# A nanobody against a YabP family protein

The site on this YabP family protein poses a mixed chemical problem. Its strands and loops place nonpolar side chains among charged ones, so a binder must bury the former without depriving the latter of water or polar partners. The binder here is a 125-residue nanobody. All structures and outcomes come from computation, not experiment.

Target sequence: MDPAEGHDVHIFGRREIEVTGVERLERFDAEAFVIATRAGELSVQGKSLAIKAFDRQTGIIRIEGEIGALLYGDHRRAPRWGRLRP

Starting binder: QVQLVESGGGVVQTGDSLMLSCTVSGHTFSVAGMGWFRQTPRKQREFVAAISRSGDKSIYGNSVKGRFTVSRDNAKNMVYLRMNSLKPEDTAVYFCAVVGDVTQSTYSENQVLYWGQGTQVTVSS

Computed backbone of the complex, before any changes:
Amino acid sequence: MDPAEGHDVHIFGRREIEVTGVERLERFDAEAFVIATRAGELSVQGKSLAIKAFDRQTGIIRIEGEIGALLYGDHRRAPRWGRLRP
Amino acid sequence: QVQLVESGGGVVQTGDSLMLSCTVSGHTFSVAGMGWFRQTPRKQREFVAAISRSGDKSIYGNSVKGRFTVSRDNAKNMVYLRMNSLKPEDTAVYFCAVVGDVTQSTYSENQVLYWGQGTQVTVSS
Repeated sequence: MDPAEGHDVHIFGRREIEVTGVERLERFDAEAFVIATRAGELSVQGKSLAIKAFDRQTGIIRIEGEIGALLYGDHRRAPRWGRLRP
Repeated sequence: QVQLVESGGGVVQTGDSLMLSCTVSGHTFSVAGMGWFRQTPRKQREFVAAISRSGDKSIYGNSVKGRFTVSRDNAKNMVYLRMNSLKPEDTAVYFCAVVGDVTQSTYSENQVLYWGQGTQVTVSS
């Protein structure tokens, strides 16, 4: 496998996630981590999320917790009407 | 948007004690481990101490073990470094740091997510 941009994601039992190609951690809490990667912005969503390990030299972050969703994309375009709320 | 602000530095005498504080701003202070590093001129930042997310585990660099104590107050988003029996070789700029959880015996600069501005500690002989 030859990753085109040097970014990969490995999910272990939905209880740990390893993200490579990390450039910055933009924001984080127990429900979501927003990570700037070589391949764009990644939102890791779940419950009881916490930082297990980080290494700037390798560009790898490990997050533990209950992994619920991964979302790539352009979060700059929020819905104008009603937002995504009820 | 994590910001770290150290305080409590100053000039003290050999044998004195000093407590450094670090105020951490951000959404969830408790999802990360916290650490302290120090730096003297012409050297890399040296690992001093780290404390786990919950405060249950603490680790120390060999040069400070038995003299320094790291602690945290998650309700106040504060991290502390109590430094006892200070020596001239403890003179340095001390930095608060956000690290991963405590799963290893030491940390390097490359394992720090966010740094504080630093506070100077000077120990006179």

Numbering is sequential along each chain, not by an antibody scheme. Each step mutates the parent sequence, the best design so far, and its mutations are carried forward only if predicted binding improves.

## The binding loops and the target strands

Step 1, Thr28 to Gly with Arg53 to Ser and Leu113 to Ile, gives a variant predicted to bind less tightly than the parent sequence. Gly28 and Ile113 gain backbone hydrogen bonds to target Phe28 and Arg56, respectively. In CDR2, however, Ser53 loses the arginine's packing on target Ala50 and its salt bridge to Glu64, which may outweigh those gains.

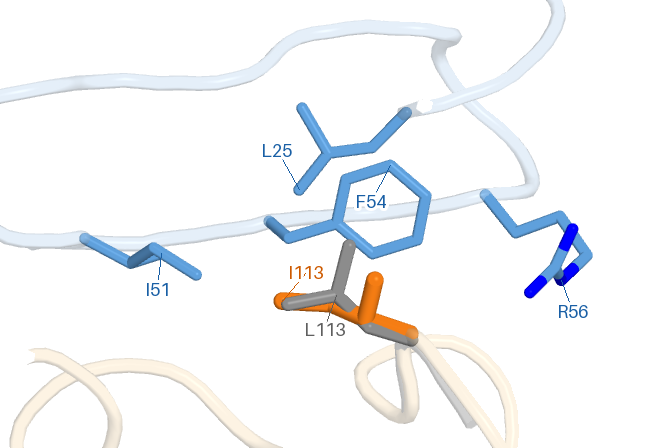
Binder Leu113 to Ile near target Leu25, Ile51, Phe54 and Arg56, with the old side chain gray, the new one orange and target residues blue. Here and below, any dashes link polar atoms that lie close in one sampled model; the description keeps to bonds found in a majority of the models.

In step 2, with Thr28 to Val and Arg53 to Tyr, the modelled interaction is greatly weakened. Thr28 only grazes the target, whereas Arg53 supplies a charge pair that tyrosine cannot. The variant has no reliable placement, so the cause remains uncertain.

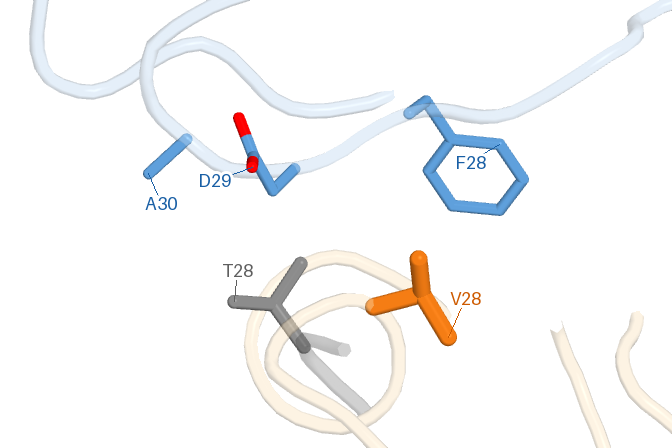
Binder Thr28 to Val near target Phe28, Asp29 and Ala30.

In step 3, Gly100 to Arg and Tyr114 to Phe make for a far worse predicted binder, with no dependable pose. Phenylalanine lacks the hydroxyl that presumably bonds Tyr114 to the backbone of target Leu25. Arginine may also crowd target Ile51, Lys52 and Ala53, which Gly100 only brushes.

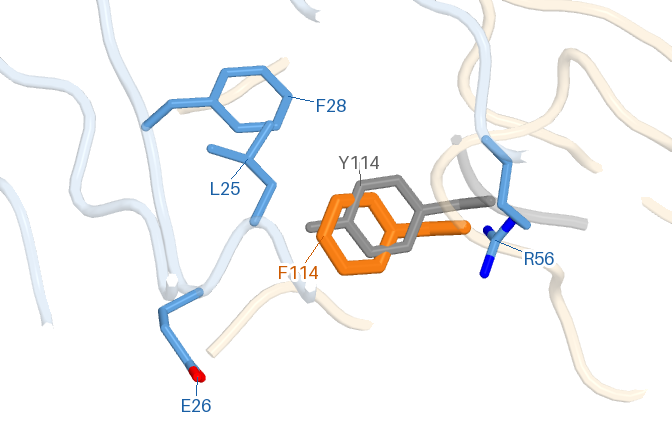
Binder Tyr114 to Phe near target Leu25, Glu26 and Phe28.

The step 4 binder, carrying Asp101 to Glu and Asn110 to Phe, is expected to fall far short of the parent sequence. Asp101 pairs its backbone with target Ile51 and Lys52, while Asn110 hydrogen-bonds to target Arg56 and Gln57. Losing the asparagine's amide may matter, but the new complex is too uncertain to tell.

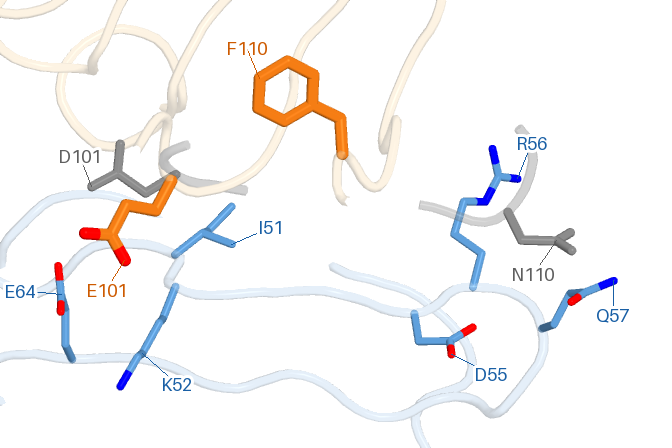
Binder Asp101 to Glu and Asn110 to Phe near target Ile51, Lys52, Arg56 and Gln57.

## Packing around target Phe28 and Leu25

Step 5, Val31 to Tyr with Asn110 to Gly, yields a variant predicted to bind much less tightly. In CDR1, Tyr31 keeps the valine's contacts and also reaches target Asp29. Gly110 retains its backbone bond to target Arg56 but loses both packing and hydrogen bonding with Gln57, a plausible cost.

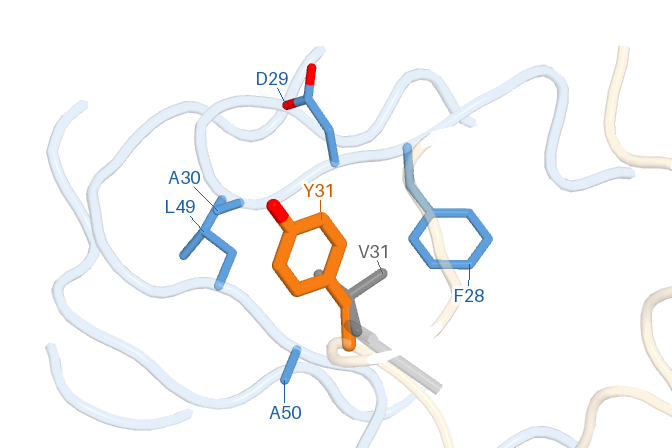
Binder Val31 to Tyr near target Phe28, Asp29, Ala30 and Ala50.

With Thr28 to Glu and Leu113 to Trp in step 6, the computed interaction is sharply weakened. Glu28 bonds to the backbone of target Ala30 but presses against Asp29, another acid. Trp113 leaves target Ile51 and reaches Val22 and Arg24, suggesting that the ring does not fit where leucine sits.

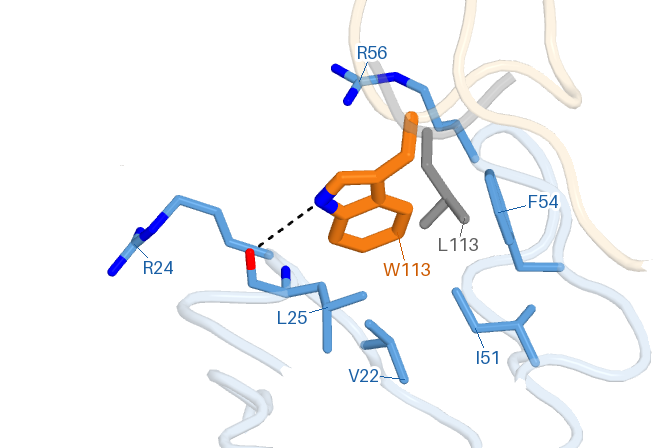
Binder Leu113 to Trp near target Val22, Arg24, Leu25, Ile51 and Phe54.

In step 7, Arg53 to Leu, Gly100 to Arg and Leu113 to Phe make for a much poorer predicted binder that cannot be placed reliably. Leucine cannot keep the salt bridge to target Glu64, and the two larger CDR3 side chains may crowd target Ile51.

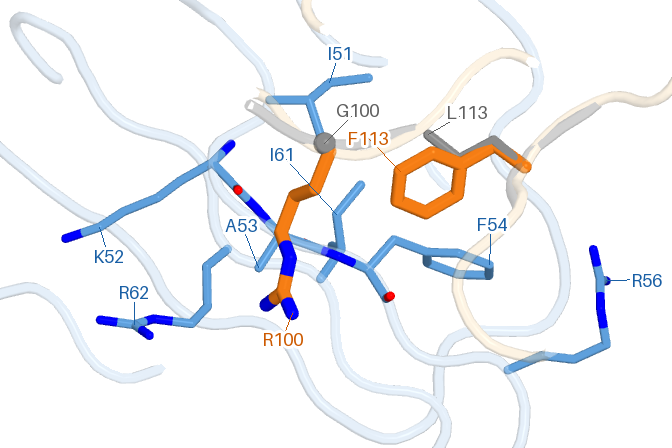
Binder Leu113 to Phe and Gly100 to Arg, laid onto the earlier design's pose, near target Ile51, Lys52 and Phe54.

The step 8 binder, carrying Val31 to Ala, Leu113 to Val and Tyr114 to Thr, is predicted to outperform the parent sequence and replaces it. Ala31 keeps its contact with target Phe28 and its backbone bond to Ile51, exchanging Ala30 and Ala50 for Asp29. Val113 holds target Leu25 and Phe54 but releases Ile51. Thr114 gives up the tyrosine's contacts, while binder Ala32 now rests on target Phe28. Smaller side chains may let the loops seat better, though no single mutation can be credited.

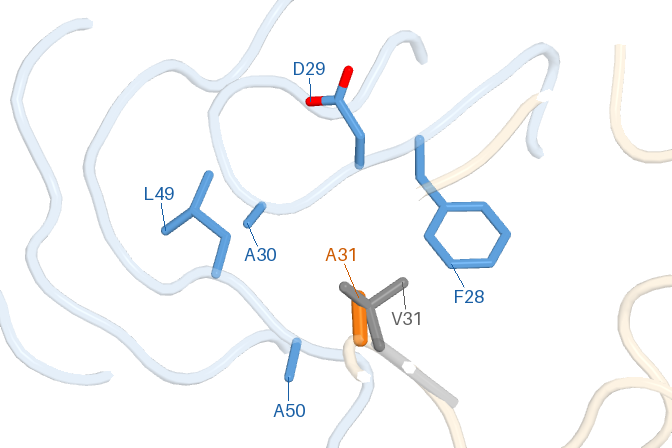
Binder Val31 to Ala near target Phe28, Asp29, Ala30 and Ala50.

## Along the strand from target Ala50 to Asp55

Step 9, Arg53 to His with Asp101 to Glu, produces a variant expected to bind less tightly. Arg53 no longer pairs with target Glu64 in the parent sequence, and histidine preserves its contact with Ala50. Glu101 adds packing on target Lys52 and remains near the like charge of Glu64. These contacts do not explain the decline.

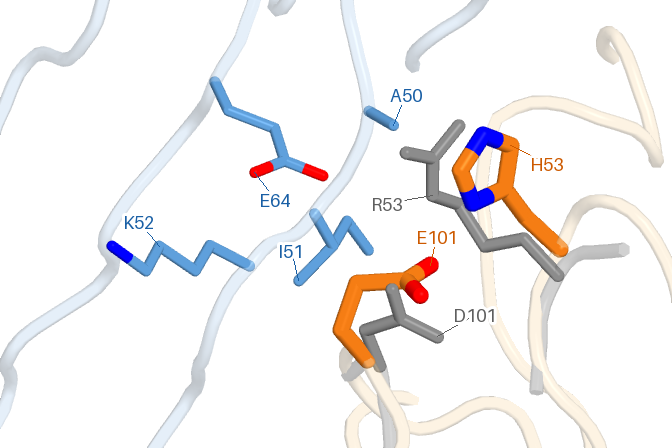
Binder Asp101 to Glu and Arg53 to His near target Ala50, Lys52 and Glu64.

With His27 to Gln and Gly100 to Pro in step 10, the modelled interaction is strengthened, and this variant becomes the parent sequence. Binder residue 27 stays peripheral, but Pro100 packs against target Ile51, Ala53 and Phe54, where glycine makes little contact. Binder Val2 loses target Phe28, and binder Asp101 loses its backbone bond to target Lys52. Proline's compact ring may more than compensate by covering nonpolar surface and stiffening CDR3.

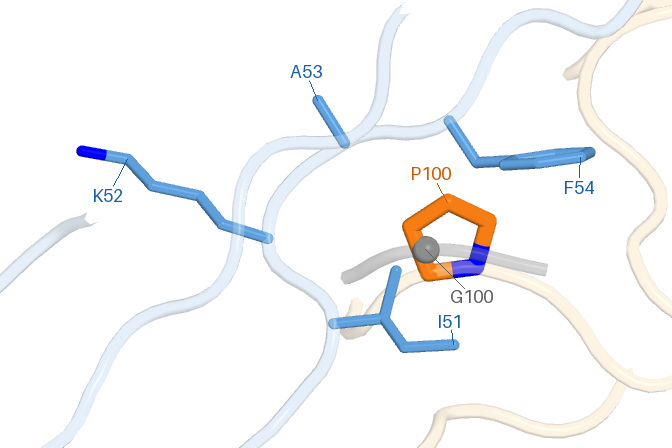
Binder Gly100 to Pro near target Ile51, Lys52, Ala53 and Phe54.

In step 11, Gln27 to Leu and Pro100 to Phe make for a far worse predicted binder. Leu27 packs against target Phe28, Phe100 adds target Lys52, and the salt bridge from binder Arg53 returns. Yet binder Thr28 and Ala31 both lose target Phe28, suggesting that the added bulk shifts CDR1.

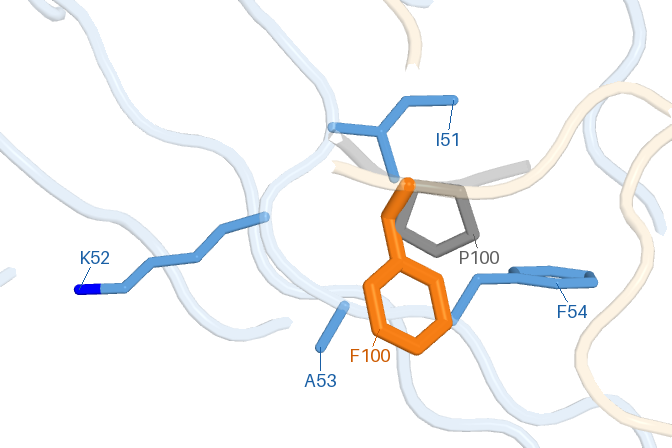
Binder Pro100 to Phe near target Ile51, Lys52, Ala53 and Phe54.

The step 12 binder, carrying Pro100 to Gly and Gln111 to Glu, is expected to underperform the parent sequence. Glycine surrenders the proline's packing, although binder Asp101 regains its bond to target Lys52. Glu111 replaces a marginal contact with a negative charge near target Asp55, so repulsion may contribute.

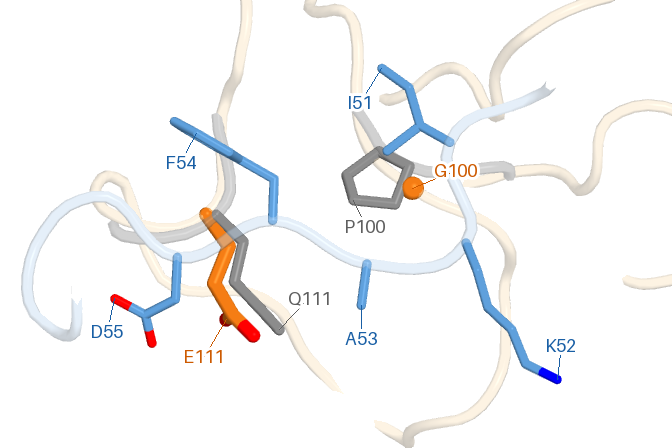
Binder Pro100 to Gly and Gln111 to Glu near target Ile51, Ala53, Phe54 and Asp55.

Step 13, Ala31 to Met with Pro100 to Tyr, gives a variant predicted to bind far less tightly, without a trustworthy pose. Both original residues lie directly against the target, so there may be no room for the larger replacements.

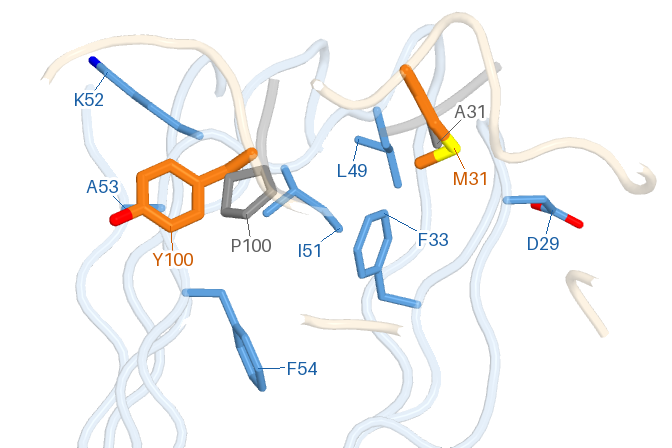
Binder Ala31 to Met and Pro100 to Tyr near target Asp29, Phe33, Ile51 and Phe54.

## The nonpolar patch and its polar rim

With Thr28 to Phe and Gln111 to Leu in step 14, the computed interaction is greatly weakened. Binder Thr28 already packs against target Phe28 in this parent sequence, and the new ring finds no further partner. Leu111 meets target Asp55, perhaps shielding its charge from water without offering a hydrogen bond.

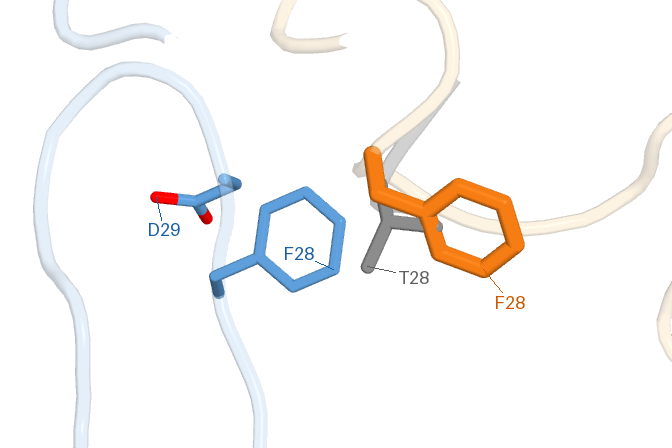
Binder Thr28 to Phe near target Phe28 and Asp29.

In step 15, Gln27 to His, Pro100 to Gly and Val113 to Leu make for a much worse predicted binder. All three restore starting residues. His27 gains target Phe28, but the proline's packing disappears, and Leu113 trades a backbone hydrogen bond to target Arg56 for contact with Ile51. The CDR3 losses probably dominate, even with binder Arg53 again paired to target Glu64.

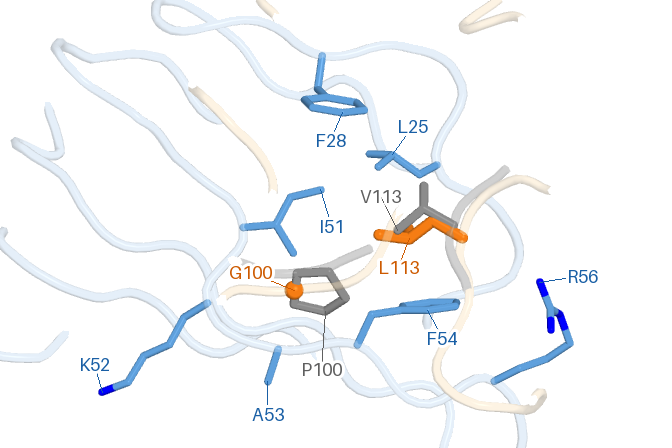
Binder Val113 to Leu and Pro100 to Gly near target Leu25, Ile51, Phe54 and Arg56.

The step 16 binder, carrying Ala31 to Pro and Val98 to Phe, is predicted to trail the parent sequence. Pro31 keeps the alanine's contacts and adds target Phe33. Phe98 settles on target Phe28 as binder Thr28 leaves it, possibly an unfavorable exchange, though the contacts offer no clear cause.

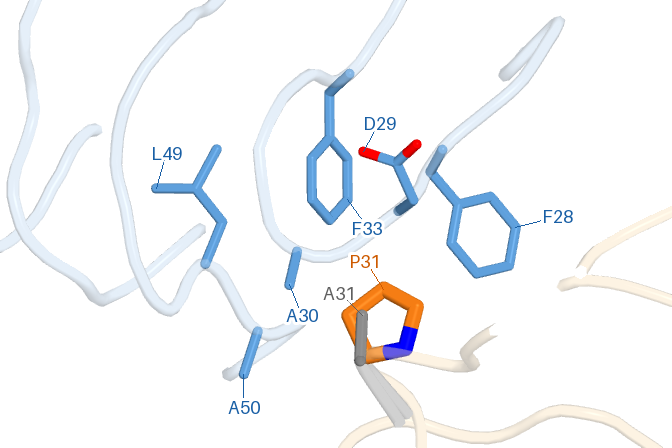
Binder Ala31 to Pro near target Phe28, Asp29 and Phe33.

Step 17, Ser30 to Asp with Asp101 to Arg and Val112 to Ser, yields a variant expected to bind much less tightly. Arginine could in principle relieve the repulsion between binder Asp101 and target Glu64, but no credible pose emerges. The fate of the backbone bonds from Asp101 to target Ile51 and from Val112 to target Arg56 is therefore unknown.

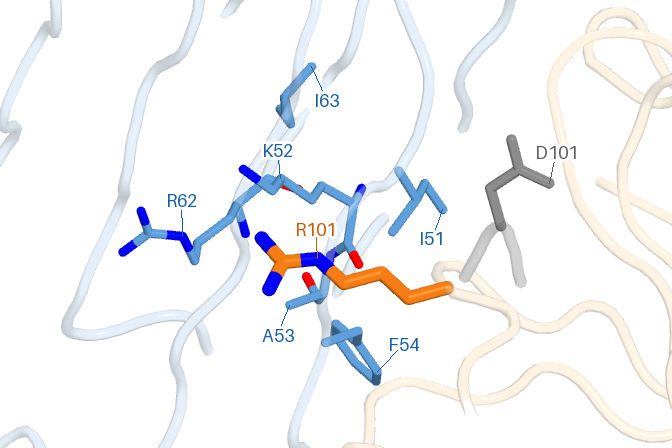
Binder Asp101 to Arg, laid onto the earlier design's pose, near target Ile51, Lys52 and Arg62.

With Thr28 to Arg, Ala31 to Ser and Pro100 to Val in step 18, the modelled interaction is severely weakened and its geometry uncertain. Two residues touching target Phe28 become more polar, and CDR3 loses the proline's constraint. Either effect could be responsible.

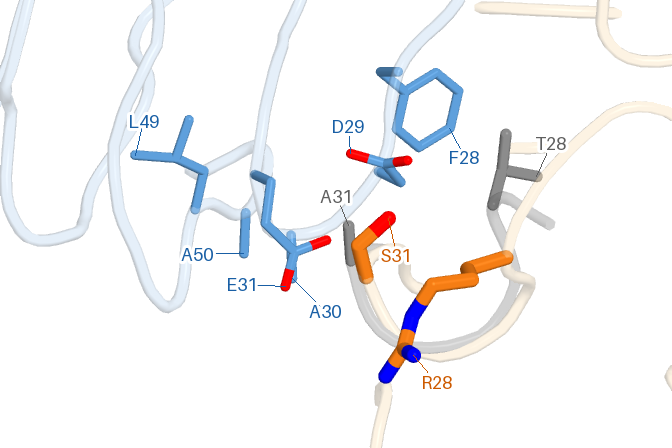
Binder Ala31 to Ser and Thr28 to Arg near target Phe28, Asp29 and Ala30.

In step 19, Ala32 to Leu and Asn110 to Glu make for a worse predicted binder. Leu32 stays on target Phe28 but may push away binder Thr28 and Ala31, which both lose that ring. Glu110 keeps its backbone bond to target Arg56 and still touches Gln57, but no longer hydrogen-bonds to the glutamine.

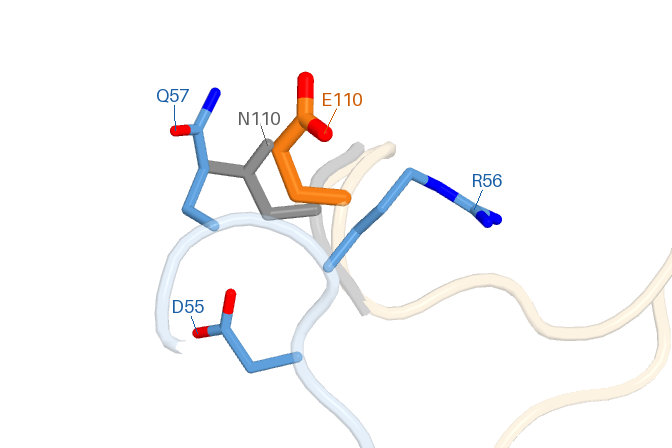
Binder Asn110 to Glu near target Asp55, Arg56 and Gln57.

## The interface as a whole

The best design comes from step 10 and is predicted to bind far better than the start, with a confidently modelled interface. It carries His27 to Gln, Val31 to Ala, Gly100 to Pro, Leu113 to Val and Tyr114 to Thr.

Final binder: QVQLVESGGGVVQTGDSLMLSCTVSGQTFSAAGMGWFRQTPRKQREFVAAISRSGDKSIYGNSVKGRFTVSRDNAKNMVYLRMNSLKPEDTAVYFCAVVPDVTQSTYSENQVVTWGQGTQVTVSS

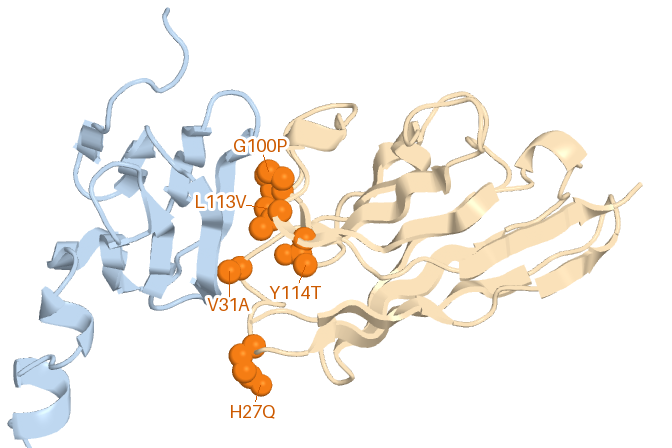
The final complex, with the target pale blue, the binder pale orange and side chains that differ from the start as orange spheres.

Because every step combines mutations, preferences at single positions are inferences. The predictions favor compact side chains against the target's nonpolar surface. Binder Thr28, Ala31 and Ala32 gather around target Phe28. Binder Pro100 covers target Ile51, Ala53 and Phe54, and binder Val113 meets target Leu25 and Phe54.

They also favor keeping the backbone hydrogen bonds from binder positions 31 and 101 to target Ile51, and from 110, 112 and 113 to target Arg56. Asparagine at 110 supplies a neutral polar partner for target Gln57. Binder Arg53 is best retained against target Ala50, although its salt bridge appears dispensable.

The predictions disfavor bulky residues at binder positions 31, 32, 100 and 113, glycine at 100, and an acidic or nonpolar residue at 111 beside target Asp55. At this site, they reward close fit and backbone pairing more than extra contacts from larger side chains.